How can a small helical protein hold on to a surface that is partly greasy and partly charged? The target, a response regulatory domain-containing protein from Rhodospirillales, offers a helix and neighbouring loops where methionine, valine and isoleucine lie among arginines, a lysine and an aspartate. Covering nonpolar groups frees water, while covering charged ones carries a cost unless they find partners.

Target sequence: MATLLLIEDDLMVRATLRQILERAGHVVIEADHGGEGLSKLEQQHIDLMITDIIMPEKEGIETIIEARRRHPQLPIMAISGGGRTRNMDFLEVARQAGADSTMAKPLRAQQLVDEIDQLLRA

Starting binder: DEERADRAYRRKFARLRYRFLRIQDRYENGGDLEDLLFDLIDFKDYFMRFKKRFKRKYLHNPALRKSFRSFLRRLFSEFRRFYKKILRRR

Folding the sequences together gives this model.
Amino acid sequence: MATLLLIEDDLMVRATLRQILERAGHVVIEADHGGEGLSKLEQQHIDLMITDIIMPEKEGIETIIEARRRHPQLPIMAISGGGRTRNMDFLEVARQAGADSTMAKPLRAQQLVDEIDQLLRA
Amino acid sequence: DEERADRAYRRKFARLRYRFLRIQDRYENGGDLEDLLFDLIDFKDYFMRFKKRFKRKYLHNPALRKSFRSFLRRLFSEFRRFYKKILRRR
Repeated sequence: MATLLLIEDDLMVRATLRQILERAGHVVIEADHGGEGLSKLEQQHIDLMITDIIMPEKEGIETIIEARRRHPQLPIMAISGGGRTRNMDFLEVARQAGADSTMAKPLRAQQLVDEIDQLLRA
Repeated sequence: DEERADRAYRRKFARLRYRFLRIQDRYENGGDLEDLLFDLIDFKDYFMRFKKRFKRKYLHNPALRKSFRSFLRRLFSEFRRFYKKILRRR
């Protein structure tokens, strides 16, 4: 069991991810944009941060940069939505920004849970 | 050629509806609920892009736009109800 920060502005995506992660035995702290996410990261203990980087923005990438700068050891997972070519470009940028793992849509529940468990064990 | 363009769009609407029906079919055949939720999220994205392109394309034809908006509204309502049904299952 871990405390996960989930940064996602789409209510449907956020609700779906929350349900999957909670059923896997984790506690989920939600944020709907990068600023809220960084604030919650400072206010409480977070074991791993998950952020969607394609909320029409550099904001997702900037959130990763700032989170990594403030928390050098925090596991960070970036999730990319949209077309497969655009996803690959953003995934590489997210890695360079400090993400420890990246996942492109379409997502699969078991793959998501397994990757989070791997990151938590590192 | 308005009729040819109209037939092409009717086929696109049929494919849009079929994409949703395939997800419902996988549900009826015991598909994994969490993966189905992800597929519904993908469908929502596709639906919104489809809706945007259609509105832009038929801006000059109010009658066709009205008819197709009704179809899209009904389909999205079915989608939202189905998503909520699956989300609540444990």

The binder meets this site with its second and third helices. Each variant is made from the running best, initially the starting binder, and is compared with it. All structures and binding outcomes here are computed predictions, not measurements.

## Alanine at position 35

Is the interaction with the target likely to be reinforced by D35A? No, it is likely undermined.

The binder's Asp35, on helix 2, rests against the target's Arg108 and hydrogen-bonds to the backbone of Ala109. With alanine, the complex cannot be modelled with confidence, so its contacts are unknown. A methyl group cannot accept a hydrogen bond, which suggests that the carboxylate helps locate the binder on this loop.

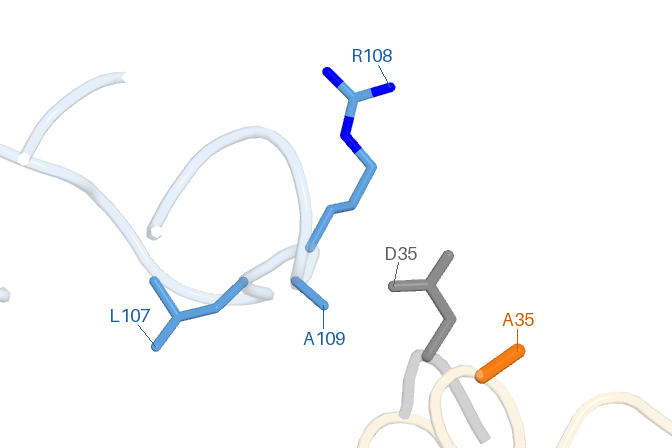
D35A beside the target's Leu107, Arg108 and Ala109, with the old side chain gray, the new one orange and target residues blue. The close-ups each come from a single predicted structure, whose polar contacts are dashed; a bond that most other predictions lack is treated as absent in the text.

## Arginine at position 33

Does the L33R variant weaken or strengthen the predicted association with the target? It strengthens it greatly.

Leu33, on binder helix 2, has no lasting contact with the target, whereas arginine hydrogen-bonds to the target's Gln19. Its long side chain and polar tip suit a glutamine amide, and this new link plausibly explains the gain. The variant becomes the running best.

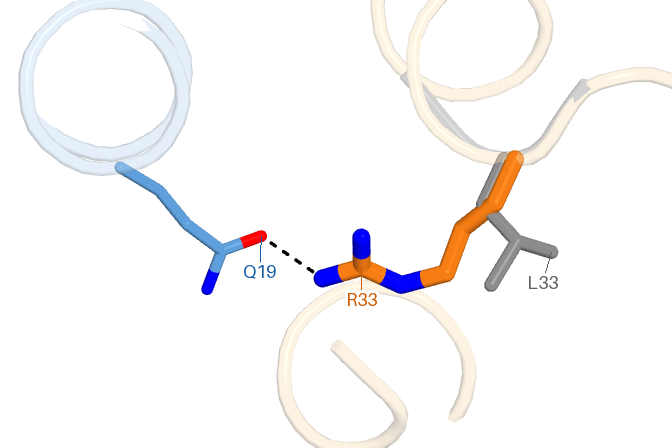
L33R with the target's Gln19.

## Leucine at position 34

How does E34L look for binding? Poor: predicted binding deteriorates.

Glu34, on binder helix 2, lays its carbon chain against the target's Ile20 and Ala109 and forms a salt bridge with Arg23. Leucine keeps the nonpolar contacts but loses the bridge, and the binder's Arg33 now lies near the target's Arg23. The acid probably both holds Arg23 and offsets the positive charge around it. Glu34 stays.

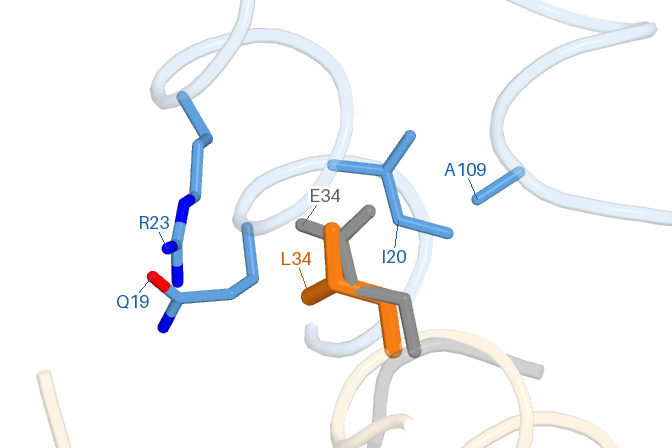
E34L among the target's Gln19, Ile20, Arg23 and Ala109.

## Positions 34 and 79

How does binding shift, if at all, with E34R and F79N together? It is predicted to shift downward.

The binder's Arg34 still touches the target's Ile20 and Ala109 and finds a hydrogen bond to Gln110, but cannot pair with Arg23. On helix 3, Asn79 gives up the contact Phe79 makes with the target's Met12. The binder's Asp45 also comes near the target's similarly charged Asp10. Either substitution could be responsible, and neither is kept.

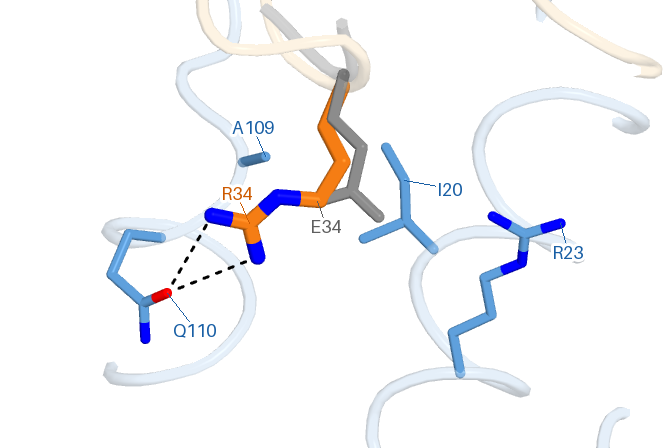
E34R with the target's Ile20, Arg23, Ala109 and Gln110.

## Positions 38 and 52

How is the thermodynamic favourability of binding affected by F38L with K52Y? It is predicted to go up.

Both positions lie on binder helix 2. Phe38 spans the target's Thr16, Leu17, Ile20 and the stretch from Leu107 to Ala109; the smaller leucine releases Thr16 and Leu17 and keeps the rest. Tyr52 just grazes the target's Arg84, where Lys52 has no regular partner.

Elsewhere, the binder's Asp35 gains a backbone hydrogen bond to the target's Arg108, and Ile41 reaches the target's Lys105. The target's Met12 exchanges the binder's Ile41, Lys44 and Phe79 for Arg80. Leucine may let the helix settle differently, but neither substitution can be credited alone. Both enter the running best.

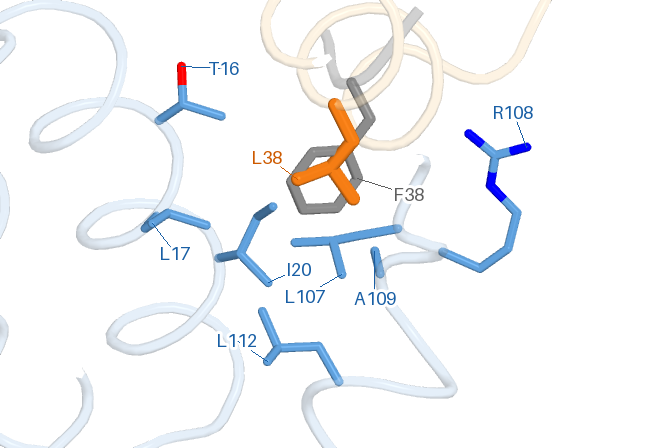
F38L amid the target's Thr16, Leu17, Ile20, Leu107, Arg108, Ala109 and Leu112.

## Threonine at position 37

Can L37T be regarded as beneficial for engagement of the target? No, it is predicted to be severely detrimental.

Leu37, on binder helix 2, lies against the target's Thr16, which the shorter threonine hardly reaches. The binder also loses the hydrogen bonds from Arg33 to the target's Gln19 and from Asp35 to Arg108, while its Ile41 slips from Lys105 back to Met12. Leucine's nonpolar bulk seems to support the seating of the whole helix, and it is retained.

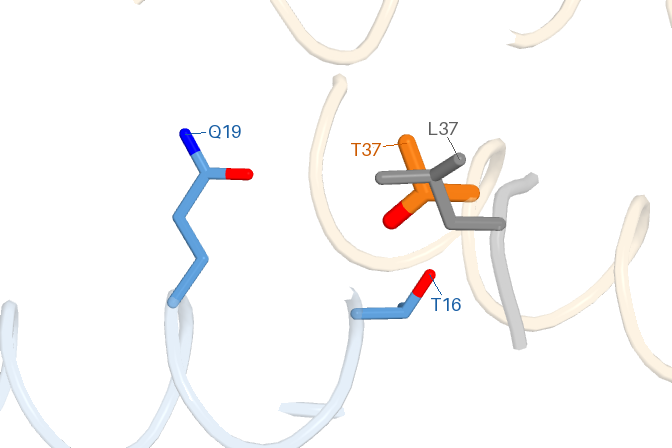
L37T near the target's Thr16 and Gln19.

## Positions 41 and 84

Are I41V and K84L together likely to reinforce the interaction? No, it is likely left about as it is.

On binder helix 2, Ile41 touches the target's Val13, Thr16 and Lys105, while valine, a carbon shorter, keeps only Val13. On helix 3, Leu84 lacks the contact Lys84 makes with the target's Met12. The binder's Arg80 also leaves Met12, and Asp35 loses its backbone bond to the target's Arg108. The contacts do not explain why these losses cost so little. The running best is unchanged.

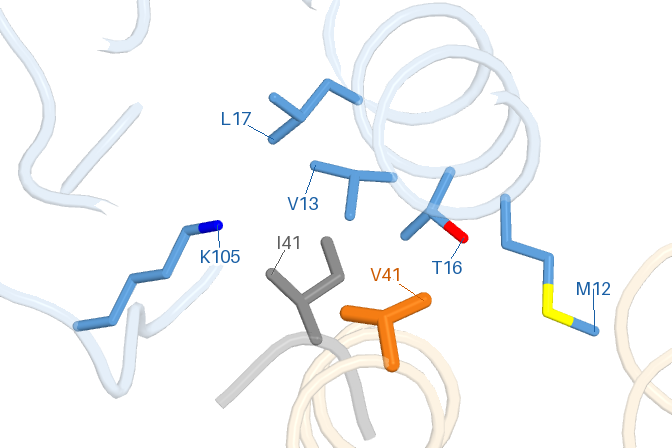
I41V with the target's Met12, Val13, Thr16, Leu17 and Lys105.

## Proline at position 87

Does the L87P variant weaken or strengthen the association? It is predicted to weaken it.

Leu87, near the end of binder helix 3, covers the target's Met12, Ala15 and Thr16 and makes a backbone hydrogen bond with Gln19. Proline holds none of these, and the binder's Arg33, Leu37 and Ile41 lose the target's Gln19, Thr16 and Lys105, respectively. Proline lacks leucine's reach and tends to disrupt helices, and both may matter. Leu87 stays.

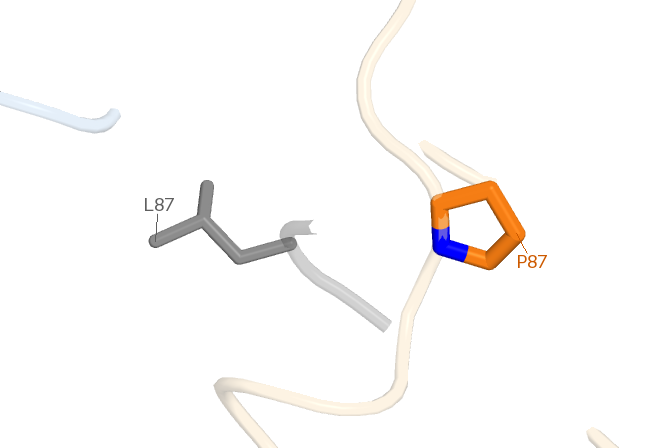
L87P, with the old binder laid onto the new pose and no target residue near enough to draw.

## Glutamate at position 35

How does D35E look for binding? Unremarkable, with predicted binding about unchanged.

Like Asp35 in the running best, the binder's Glu35 touches the target's Arg108, forms a salt bridge with it and hydrogen-bonds to the backbone of Ala109. The backbone bond to Arg108 goes, among other small exchanges, and the binder's Arg80 pairs with the target's Asp10. Set beside the alanine variant, this suggests that the carboxylate matters more than chain length. Asp35 is kept.

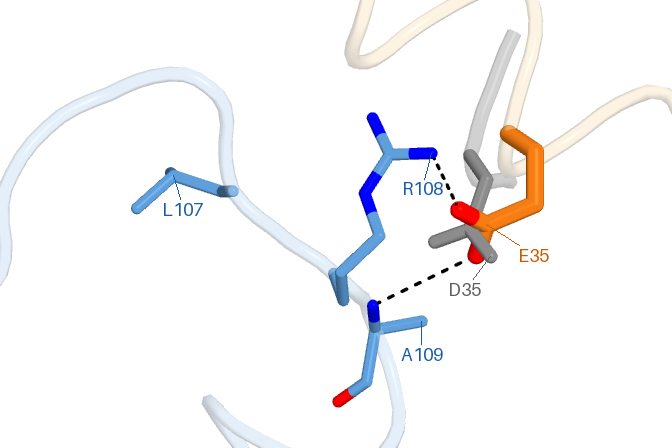
D35E beside the target's Leu107, Arg108 and Ala109.

## Methionine at position 34

Which way, if any, does binding shift with E34M? It shifts sharply downward in the prediction.

The binder's Met34 lies along the target's Gln19, Ile20 and Arg23, but leaves Ala109 and cannot form glutamate's salt bridge. The binder's Asp35 also loses its backbone bond to the target's Arg108, and Ile41 loses Lys105. Merely touching Arg23 appears to be no replacement for matching its charge, and the variant is set aside.

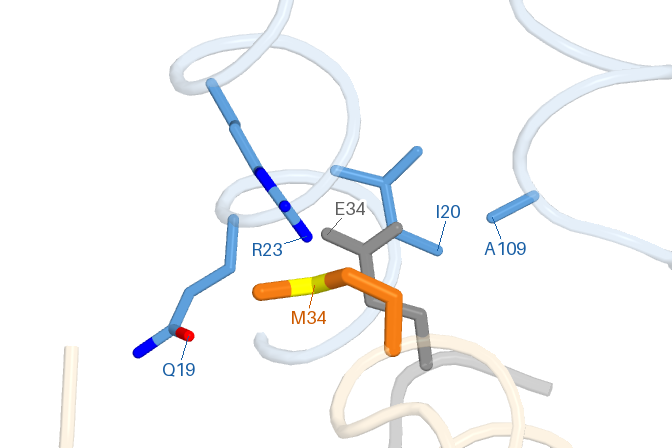
E34M among the target's Gln19, Ile20, Arg23 and Ala109.

## Asparagine at position 34

How does E34N affect the thermodynamic favourability of binding? It is computed to go down steeply.

Asparagine is polar but neutral. It preserves contact with the target's Ile20 and Ala109, yet Arg23 loses its salt bridge and has the binder's positive Arg33 close by. A new backbone hydrogen bond between the binder's Arg90 and the target's Arg23 does not compensate. Leucine, arginine, methionine and asparagine all lack a negative charge, the likeliest common cause of their losses. Glu34 remains.

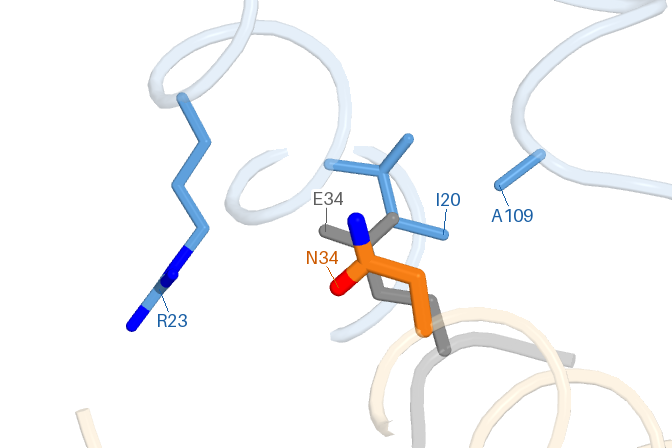
E34N with the target's Ile20, Arg23 and Ala109.

## Glutamate at position 80

Can R80E be regarded as beneficial for engaging the target? No, it is predicted to be inconsequential.

Arg80, on binder helix 3, leans on the target's Met12, which glutamate only brushes. Since even reversing the charge makes little difference, this contact is probably peripheral. The running best keeps Arg80.

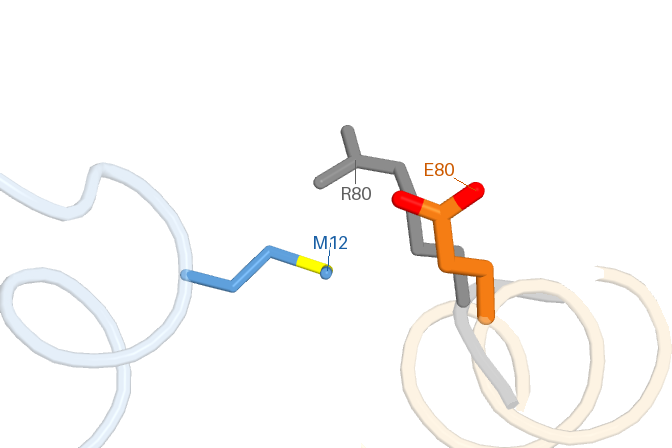
R80E next to the target's Met12.

## Tryptophan at position 83

Is Y83W likely to reinforce the interaction with the target? Yes, it is likely reinforced.

Tyr83, on binder helix 3, touches the target's Met12 and hydrogen-bonds to both its backbone and Thr16. Tryptophan gives up the bond to Met12, but keeps that contact and the bond to Thr16, and extends onto Val13. The binder's Lys44 also meets the target's Val13, while Asp35 loses its backbone bond to Arg108. The broader ring probably helps by covering more nonpolar surface while still offering a hydrogen-bond donor. This variant becomes the running best.

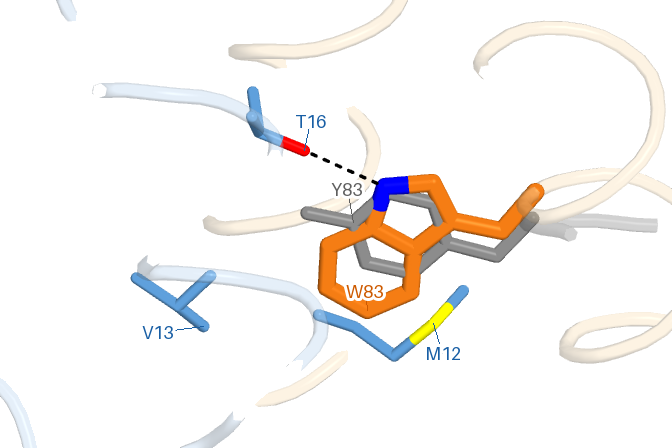
Y83W with the target's Met12, Val13 and Thr16.

## Histidine at position 76

Does the F76H variant weaken or strengthen the predicted association? It does neither to any clear extent.

Neither ring at this position on binder helix 3 keeps in touch with the target, which fits the outcome. The binder's Asp35 regains its backbone bond to the target's Arg108, and Arg49 meets the target's Gly82, without evident benefit. Phe76 stays.

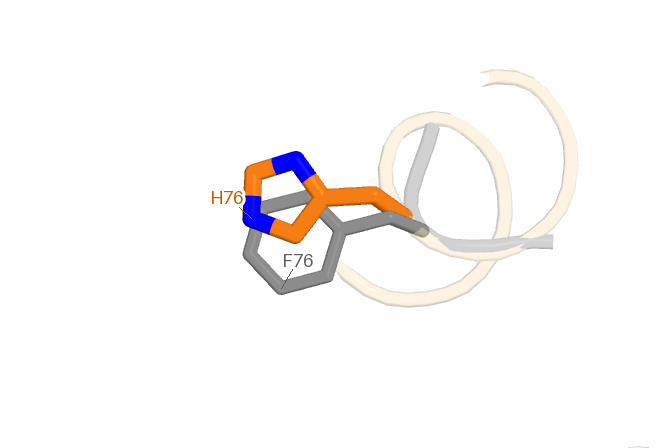
F76H, with no target residue close enough to draw.

## Glutamate at position 12

How does K12E look for binding? Unremarkable: the prediction hardly moves.

The binder's position 12 is on helix 1, where neither lysine nor glutamate makes persistent contact with the target. A charge reversal outside the interface presumably has little to act on. The substitution is not carried forward.

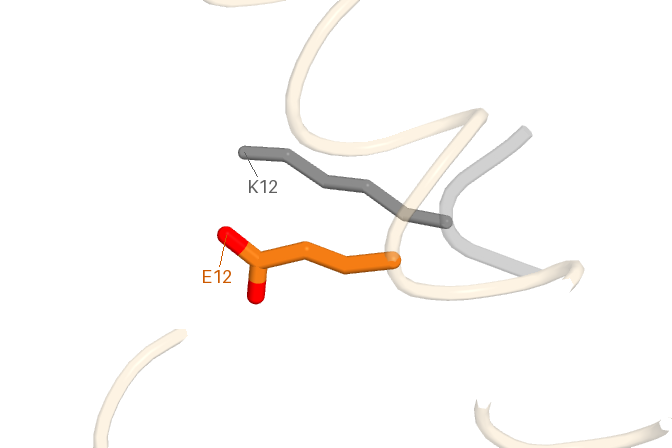
K12E, with no target residue near enough to be shown.

## Arginine at position 48

How does binding shift, if at all, with M48R? It is not predicted to shift appreciably.

Met48, on binder helix 2, has no settled target partner, and arginine only skims the target's Ile54. So light a touch, on a side chain with no complementary charge, probably adds little. Met48 is retained.

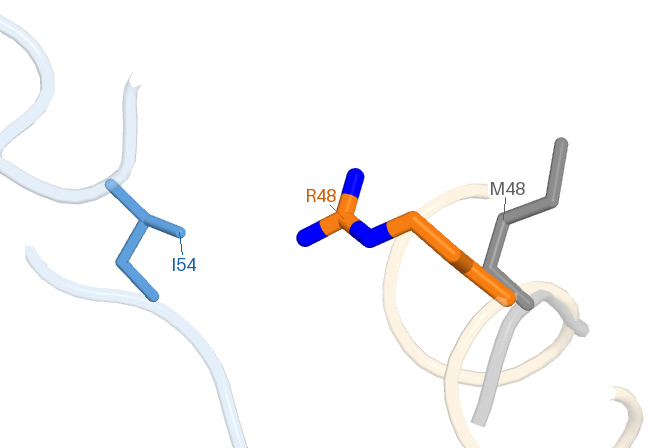
M48R near the target's Ile54.

## Valine at position 87

How is the thermodynamic favourability of binding affected by L87V? It is expected to go down.

The binder's Val87 keeps the contact with the target's Met12 and the backbone hydrogen bond with Gln19, but falls short of Ala15 and Thr16. Proline loses these too, suggesting that leucine's reach matters, although valine's poorer fit to helices may contribute. Leu87 stays.

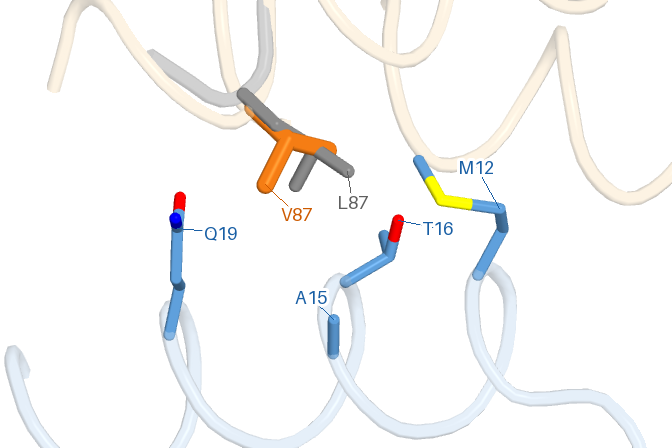
L87V with the target's Met12, Ala15, Thr16 and Gln19.

## The overall best design

The best design carries L33R, F38L, K52Y and Y83W. Its predicted binding is far better than that of the starting binder, and its interface is modelled with confidence.

Final binder: DEERADRAYRRKFARLRYRFLRIQDRYENGGDREDLLLDLIDFKDYFMRFKYRFKRKYLHNPALRKSFRSFLRRLFSEFRRFWKKILRRR

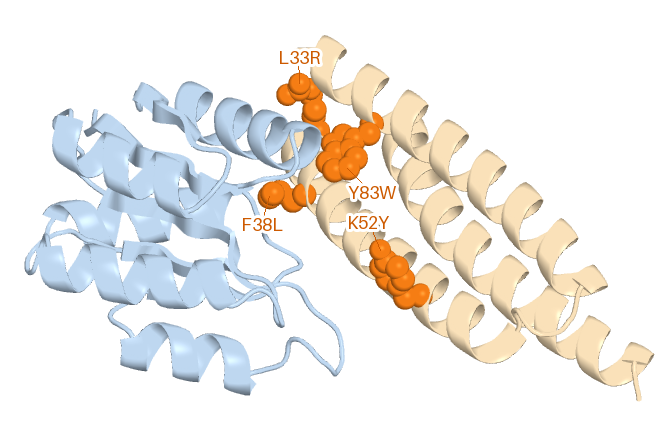
The whole final complex, with the target pale blue, the binder pale orange and side chains that differ from the start as orange spheres.

## What this target wants from a binder

The predictions favor acids facing the target's arginines. Binder position 34 needs glutamate's charge opposite Arg23, and position 35 takes either aspartate or glutamate against Arg108 and the backbone of Ala109. In the final model, the binder's Asp39, Lys44 and Asp45 also pair with the target's Arg108, Asp10 and Lys105, respectively, though none is tested by substitution.

Along the target's helix, the predictions favor side chains with enough reach: arginine at binder position 33 to hydrogen-bond with Gln19, leucine at 37 over Thr16, tryptophan at 83 across Met12 and Val13, and leucine at 87 over Met12, Ala15 and Thr16. Leucine at 38 fits between the target's Ile20 and its Leu107 to Ala109 stretch, but its benefit is seen only together with Tyr52.

The substitutions tried at binder positions 12, 48, 76 and 80, and at 41 and 84 as a pair, make little predicted difference. What the predictions advise against is removing the negative charge at 34 or 35, shortening the leucine at 37 or 87, and placing proline at 87.